Mutating a minibinder against PhnH

The target is PhnH, a phosphonate C-P lyase system protein from Burkholderiales: MSPQHPSPLTTLGAGFADPVHGAQQVFRTLLDATSRPGKVWALPDHLGLQAPASRVDGQPWQPATAAALLTLLDAECRVHLVGELASADAASWLRFHTGAHLALAGQAQFCAVRATEATPALLASLSAGSEEAPQDSATLVIEVAAMDSTHALEDAALLHLNGPGIQRRQGLAVRGLSPAFWHARQQQQALYPQGVDLLLCCGHRVAALPRSTLLDLEF

The starting design is an 89-residue minibinder: MKIIDYLKKKFGDKFDEEKYKKDLEAIANAKNMDEAVEALKKLYDDIGEDNGLNEEKLANGGGAKYFLYIILENSESYSELYEKFIKKR

Backbone model:
């Protein structure tokens, strides 16, 4: 008679190989990206993390998505996971490595979504903070299909960006987000200093679009 | 909210303000975005290397969102574009 199947306590993916220095390296990159909106930055390759699986297709989260949340979340944070990123593996992974708690969109400081599931309704459901505490807004972490700050991309939105950290204009091509999503983000600019901050992730690369970045779309 | 108030809230009595005085002065005295970014990176690095503050997750991750928000606040001091685009709101 066989014993009960043991629960493999070691099936949870690894976090940073070096938690202190891994977080420092990722934080430096996220800060650079936020201070120069629309430019694409590469995260270090040697982080050692094993991203959690997606819900249905089983594919790992993109490394940049996992690294960003691993760095930004702690036990006092609430995070909302959407659709394919909202796997049981991801919930366990974030809880174990960061202590963060899952929450509804309106109660979360961070939200993670694939671009194909990022809707105007999702954006509207996230906290834009208040005039007294604009830092209470959410950061929406989006896995996009492609992004490029120097070249146009086929089947991609072309963004023209201005604002703090941008000397004249910054171009950014993004594939995977709908025109309706970009229009909703553009409309949100009227709420400044309230708003939702965007962090775009593609593979090992990130680009930030803080609420203060003014976005024009080209036809 | 000033970054010193955030750090006191996060770390309580473990946070020695005098130990971080130079880091905090570098942030306060930054003349442009690049100096502010480097000062914040230095502060984050120093907190991460502080054995008294780096228990579990207190020193790693967490509060990083607030550090990113500080960049947005300080943009008023470092960019004439902020005056053009933010002040009119």
């Amino acid at each position: 008679m066989s014993p009960q199947h043991p629960s493999p306590l070691t099936t949870l993916g690894a976090g940073f190989a070096d938690p202190v220095h891994g977080a420092q390296q990722v934080f430096r990159t996220l800060l650079d990206a936020t201070s120069r909106p629309g430019k694409v930055w590469a995260l270090p390759d040697h982080l050692g993390l094993q991203a959690p699986a997606s819900r249905v297709d089983g594919q790992p989260w993109q490394p940049a998505t996992a690294a960003a949340l691993l760095t930004l979340l702690d036990a006092e944070c609430r995070v909302h996971l959407v659709g394919e990123l909202a796997s049981a593996d991801a919930a366990s992974w974030l809880r174990f490595h960061t202590g963060a708690h899952l929450a509804l969109a309106g109660q979360a400081q961070f939200c993670a979504v694939r671009a194909t599931e990022a809707t105007p309704a999702l954006l509207a459901s996230l906290s834009a903070g208040s005039e007294e505490a604009p830092q209470d807004s959410a950061t929406l972490v989006i896995e996009v299909a492609a992004m490029d700050s120097t070249h146009a991309l086929e089947d991609a939105a072309l963004l023209h960006l201005n604002g703090p950290g941008i000397q004249r204009r910054q171009g950014l091509a993004v594939r995977g987000l709908s025109p309706a999503f970009w229009h909703a983000r553009q409309q949100q600019q009227a709420l400044y200093p309230q708003g939702v901050d965007l962090l775009l992730c593609c593979g090992h690369r990130v680009a930030a679009l803080p609420r203060s970045t003014l976005l024009d779309l080209e036809f | 909210m000033k970054i010193i108030d955030y750090l006191k809230k996060k770390f309580g009595d473990k946070f020695d303000e005098e130990k971080y005085k130079k880091d905090l002065e570098a942030i306060a005295n930054a003349k442009n975005m690049d100096e502010a970014v480097e000062a914040l990176k230095k502060l984050y690095d120093d907190i991460g290397e502080d054995n008294g503050l780096n228990e579990e997750k207190l020193a790693n991750g967490g509060g990083a969102k607030y550090f990113l928000y500080i960049i947005l606040e300080n943009s008023e001091s470092y960019s004439e574009l902020y005056e053009k685009f933010i002040k009119k709101r």

The site centers on a target helix that presents hydrophobic F27 and L31 among polar Q24, R28, D32, T34 and S35. Nearby loops and strands contribute D74, Q135, D197, P210 and R211. The binder meets this surface mainly with helices 3 and 4.

All structures and outcomes here are computed, from predicted complexes evaluated at the interface, and none is measured. Each step is compared with the baseline, the best design so far, and only a step that improves on it is carried forward.

What does S79->A do in binder helix 4, where the serine has no lasting contact with the target?

Predicted binding is about the same, and the baseline stands. The alanine only grazes target P164, so losing the hydroxyl probably matters little at this peripheral position.

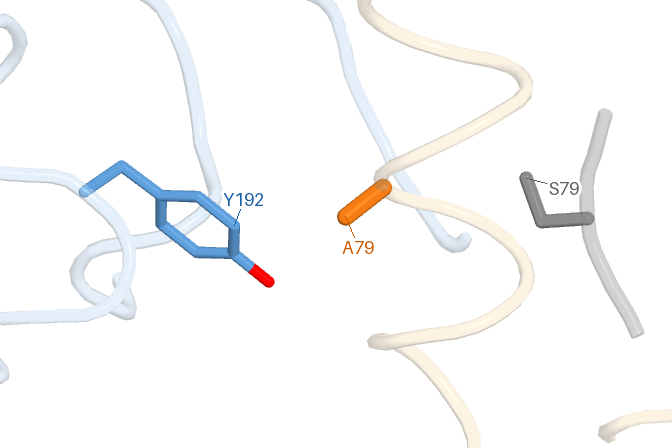
S79->A near target Y192, with the old binder overlaid on the new pose, the old side chain gray, the new one orange and target residues blue. Here and below, any dashes link polar atoms that lie close in one sampled model; the discussion ignores those that don't recur across predictions.

Binder E49, in helix 3, hydrogen-bonds to target H21 and Q24. How does E49->N fare?

The mutant is predicted to bind better and becomes the baseline. Asparagine keeps the bond to Q24 and gives up the one to H21. A shorter, neutral amide may suit this polar edge because it costs less to draw out of water than a carboxylate, though the contacts alone do not explain the gain.

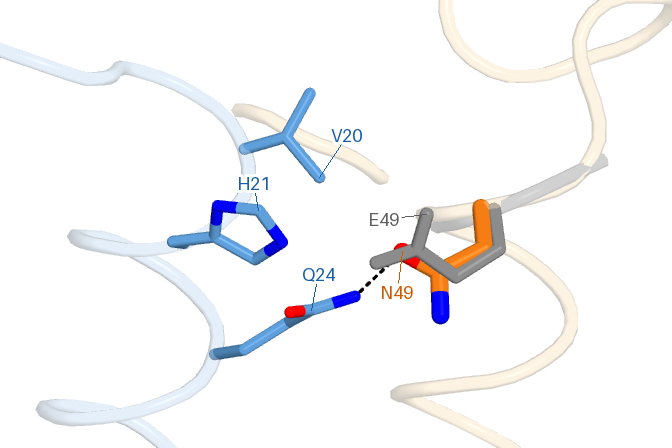
E49->N beside target V20, H21 and Q24.

In binder helix 3, V37 rests on target L31. In helix 4, I86 touches target Y192, while K65 lies against target F110, hydrogen-bonds to T139 and forms a salt bridge with D197, close to the like-charged R211. What follows from V37->W, K65->R and I86->M together?

This combination is predicted to bind far worse and is dropped. The tryptophan spreads over target L31, T34 and S35, and binder I71 loses its contact with L31. The arginine touches target Q109, F110 and D136 and bonds to the backbone of Q135 and S137, but lacks the salt bridge. The methionine moves to target L214. Crowding near L31 and the lost charge pair are plausible causes, but no single mutation can be blamed.

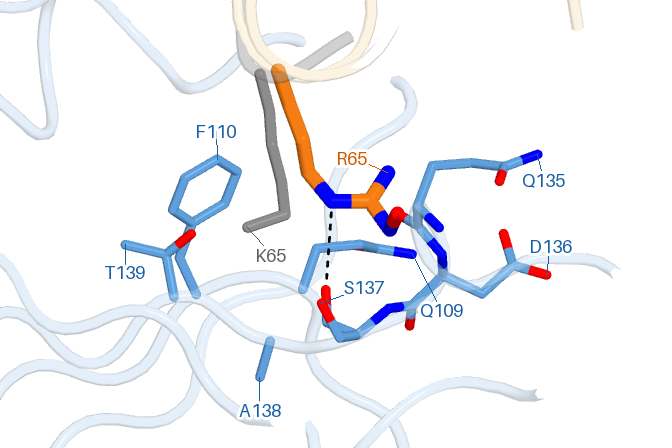
K65->R among target Q109, F110, Q135, D136, S137 and T139.

Binder L72, in helix 4, only brushes target S212. Does changing it to its isomer, L72->I, make a difference?

The mutation is predicted to boost binding and joins the baseline. Isoleucine settles against target T34, D197 and P210, although binder L68 loses its contact with T34. Branching closer to the backbone seems to put the same hydrophobic bulk where this surface can meet it.

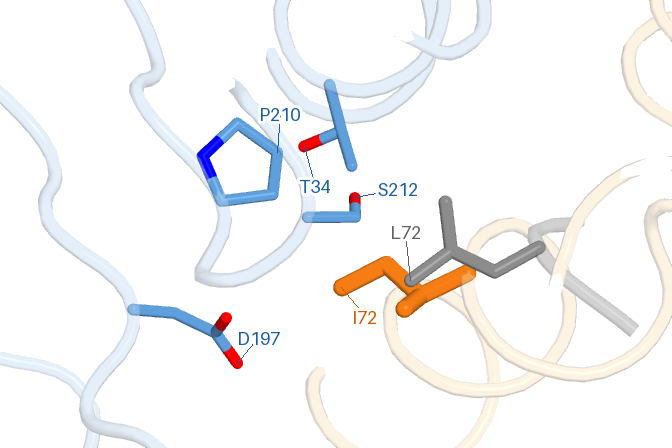
L72->I with target T34, D197, P210 and S212.

One turn away, binder L68 nestles among the target's F27, L30, L31 and L72. What is the effect of L68->H?

The design is predicted to bind worse, so leucine stays. Histidine touches only target T34 and the pose shifts. Binder L81 and F85 reach target Y192, but binder Y69 leaves target Q135 and R211, and binder K65 loses its bond to the backbone of target S137. A polar ring is probably a poor match for the hydrophobic patch that leucine covers.

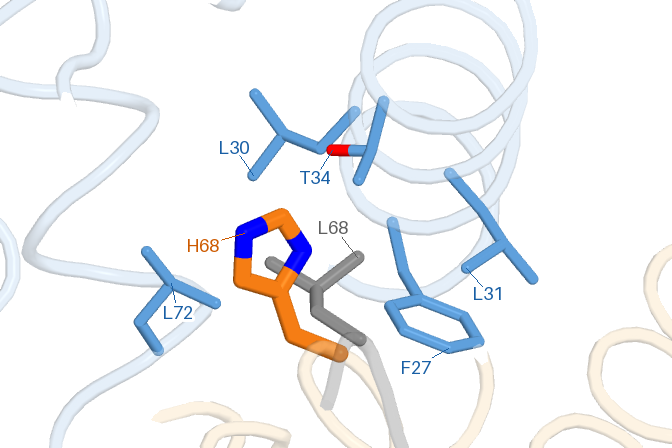
L68->H with target F27, L30, L31, T34 and L72.

What if the same leucine, on the same hydrophobic patch, is changed by L68->R?

This is predicted to diminish binding and is set aside. Arginine turns toward other target residues, forming a salt bridge with D197 and hydrogen bonds to T139 and the backbone of S137, while approaching positive R211. Binder K65 loses target Q109 and T139, and binder Y69 loses target R211. Both replacements for L68 abandon the hydrophobic patch, which suggests that new polar contacts do not repay that loss.

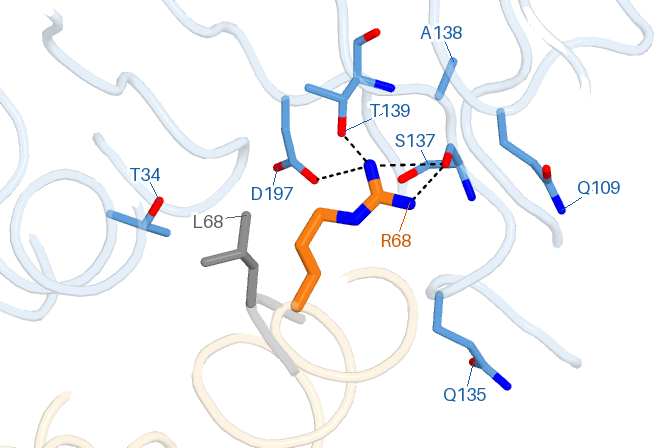
L68->R near target S137, T139 and D197.

Binder K57 sits in a loop with no steady partner on the target. What comes of K57->N?

Predicted binding hardly moves, and lysine is retained. Asparagine finds no steady partner either, so the charge here appears to matter little to the interface.

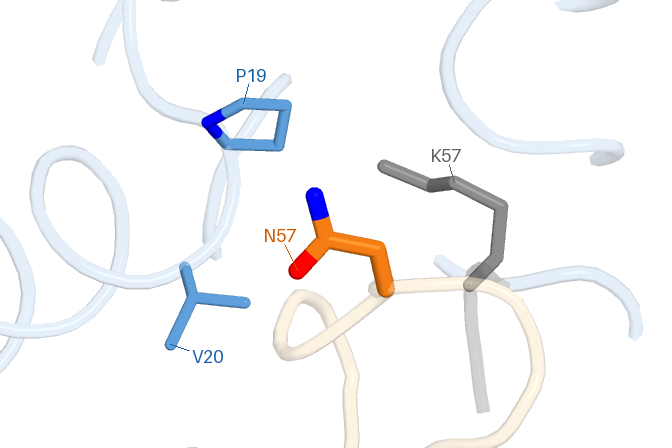
K57->N near target P19 and V20, with the old binder overlaid on the new pose.

Back in helix 4, binder I72 contacts target T34, D197 and P210. How does I72->Y compare?

The tyrosine version is predicted to bind worse, leaving isoleucine in place. Of those target partners, only T34 remains. The pose shifts, with binder L68 regaining target T34 and binder Y69 losing target R211. Together with the leucine result, this suggests that shape matters more than size here, and that the long ring cannot sit as isoleucine does.

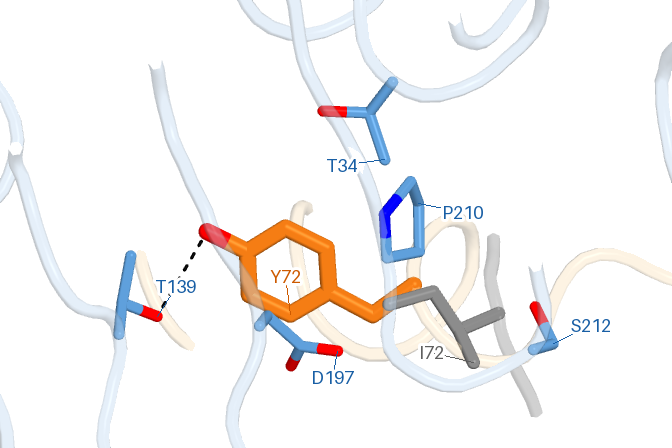
I72->Y with target T34, T139, D197, P210 and S212.

Binder Y69, also in helix 4, leans on target P134, Q135 and R211. What happens with Y69->D?

The mutant is predicted to bind about as well, and the baseline is unchanged. Aspartate still touches Q135, and both it and binder E73 form salt bridges with target R211. These may offset the loss of the ring and the closeness of the new negative charge to target D197.

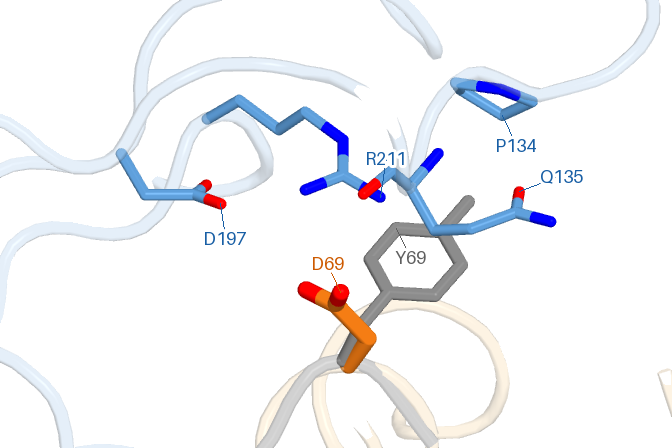
Y69->D beside target P134, Q135, D197 and R211.

In binder helix 3, D45 touches target Q24, shares a backbone hydrogen bond with it and pairs with target R28. In helix 4, A64 contacts target F27 and L72, while F85 has no steady contact. How do D45->E, A64->V and F85->Y fare together?

They are predicted to diminish binding greatly, and none is kept. Glutamate and valine retain their predecessors' partners, and tyrosine just skims target N162 and L214. The pose shifts, however, and binder K65 loses target Q109 and its bond to the S137 backbone. Extra bulk at closely fitted positions might displace the binder, but the contacts explain neither the size of the loss nor which mutation causes it.

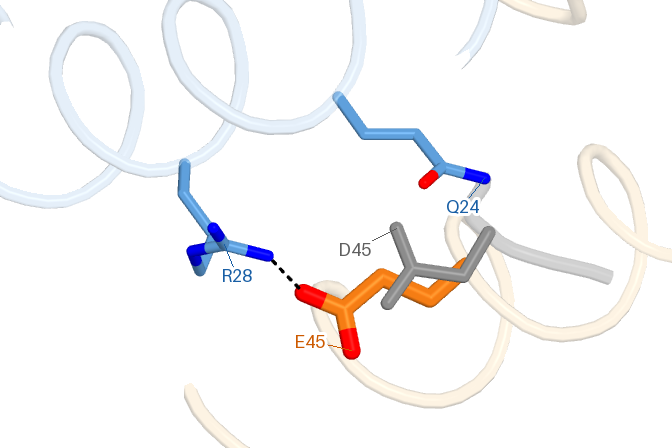
D45->E with target Q24 and R28.

Binder K41, in helix 3, lies along target R28 and forms a salt bridge with target D32. What does reversing its charge with K41->E do?

The reversal is predicted to diminish binding and is discarded. Glutamate still lies along R28, but it brings a negative charge close to D32. Turning an attraction into a repulsion is the likely cost.

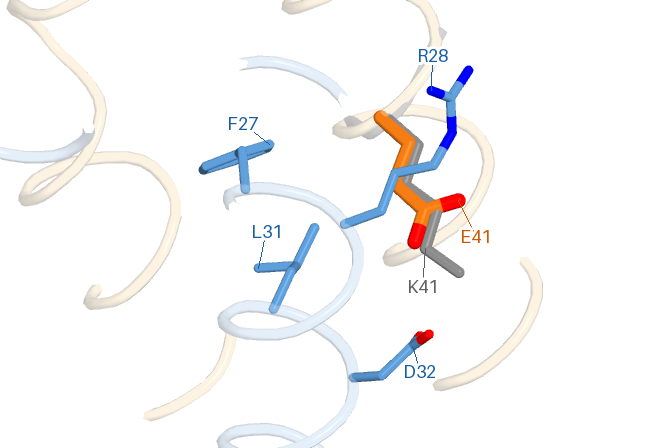
K41->E among target F27, R28, L31 and D32.

Binder V37 touches target L31, whereas binder N60 in a loop and L81 in helix 4 have no lasting partners. What results from V37->I, N60->E and L81->R?

The design is predicted to bind far worse, so the baseline holds. Yet contacts are gained: isoleucine touches target L31 and S35, glutamate meets target D74 and T98, and arginine bonds to the backbone of target I166 and Q167. Binder E76 and Y82 also reach target Y192 and G163, respectively. Placing a carboxylate by D74 or extra bulk by L31 may be costly, though the step isolates neither. A broader interface is not necessarily a more favorable one.

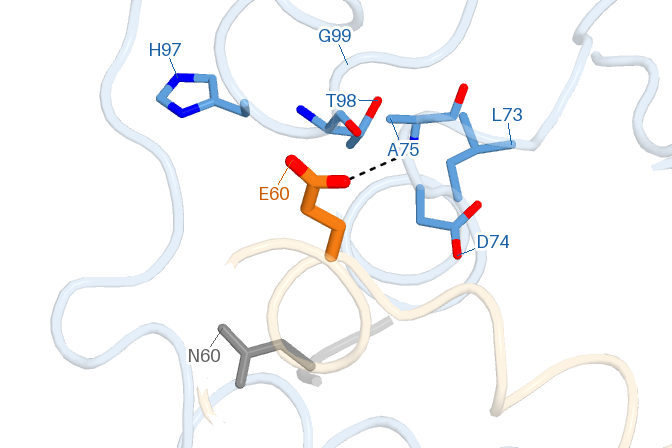
N60->E near target D74, H97 and T98, with the old binder overlaid on the new pose.

Binder K41 contacts target R28 and pairs with D32. In helix 4, binder G63 grazes target D74 and binder F67 rests on target F27. What do K41->Y, G63->V and F67->L do together?

The trio is predicted to boost binding, and all three enter the baseline. Tyrosine lies across target R28 and L31 and hydrogen-bonds to D32. Leucine keeps the contact with F27, and valine has no steady partner. Binder G62 gains a backbone hydrogen bond to target D74, while binder A64 loses target L72. Tyrosine may help by adding hydrophobic contact while still offering D32 a partner, which glutamate cannot readily do, but the credit belongs to the set.

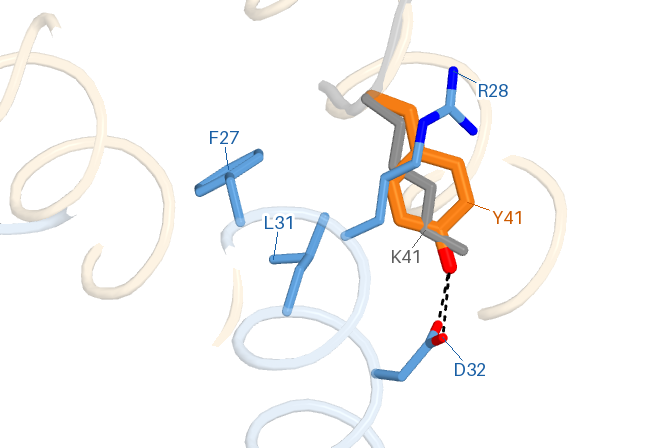
K41->Y among target F27, R28, L31 and D32.

From its loop, binder A59 lightly touches target P19, A23, L70, T71, L73 and D74. What does adding a hydroxyl through A59->S change?

Predicted binding stays level, and alanine remains. Serine hydrogen-bonds to the backbone of target L70. Farther off, binder S79 and Y82 meet target P164, and binder L81 meets target Q167. The new bond may simply replace one that the hydroxyl would make with water.

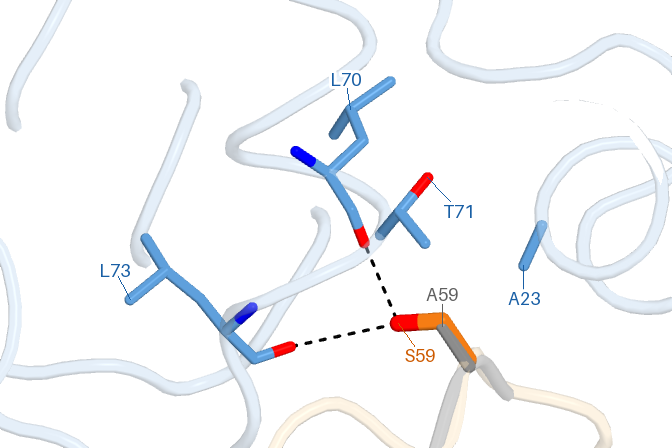
A59->S with target A23, L70, T71 and L73.

Binder Y69 still rests against target P134, Q135 and R211. How does Y69->N turn out?

No real change in binding is predicted, so the mutation is not adopted. Asparagine keeps only Q135. Contacts also rearrange along helix 3, where binder E38 replaces D45 as the salt-bridge partner of target R28, and binder Y41 trades target L31 and D32 for F27. With aspartate also tolerated, the ring at position 69 appears dispensable.

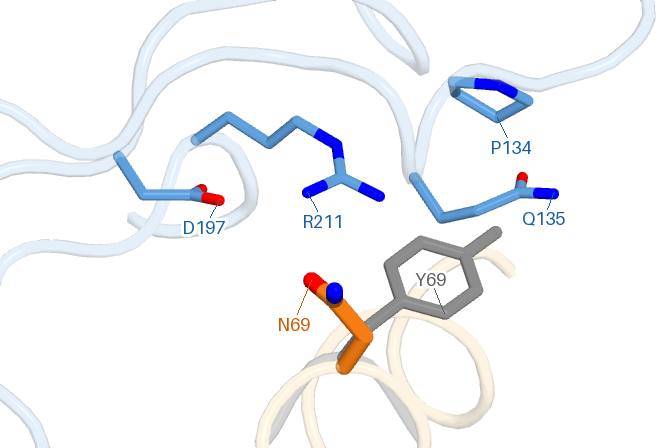
Y69->N beside target P134, Q135, D197 and R211.

Binder E83, in helix 4, makes no sustained contact with the target. What is the effect of shortening it with E83->D?

The two designs are predicted to bind about equally, and glutamate stays. Aspartate keeps the charge and likewise has no steady partner, which probably explains the result.

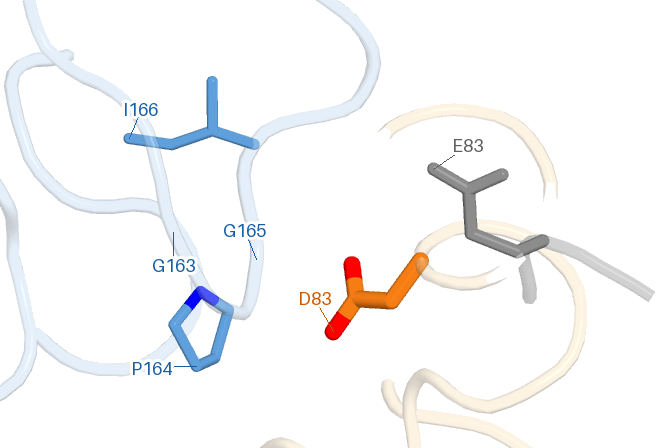
E83->D near target G163, P164, G165 and I166, with the old binder overlaid on the new pose.

The best design overall carries K41->Y, E49->N, G63->V, F67->L and L72->I. It is predicted to bind far better than the start, and its interface is modelled with confidence.

Its sequence is: MKIIDYLKKKFGDKFDEEKYKKDLEAIANAKNMDEAVEALYKLYDDIGNDNGLNEEKLANGGVAKYLLYIIIENSESYSELYEKFIKKR

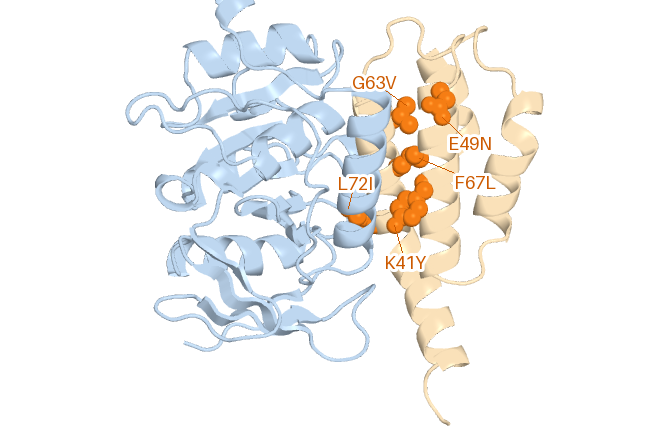
The whole final complex, with the target pale blue, the binder pale orange and the side chains that differ from the start shown as orange spheres.

The predictions favor a binder that covers target F27, L30, L31 and T34 with closely fitting hydrophobic side chains. The clearest cases are leucine at binder position 68 and isoleucine at 72, which also reaches target P210. Binder V37, L40, Y44, A64, L67 and I71 complete that face, though none is tested alone.

Around it, the predictions favor matched polar partners: asparagine at binder position 49 for target Q24, and a hydrogen-bond donor at 41, tyrosine in the best design, for target D32. Binder D34 and D45 pair with target R36 and R28, binder K65 bonds to the backbone of target S137, and binder K10 and the backbone of G61 and G62 engage target D74. Binder positions 57, 59, 69, 79 and 83 tolerate the mutations tried.

The changes to avoid are polar or charged residues at binder position 68, a large ring at 72 and a negative charge at 41. Enlarging V37 or A64, replacing K65, or setting an acid beside target D74 also calls for caution, although those changes appear only in combinations predicted to bind far worse.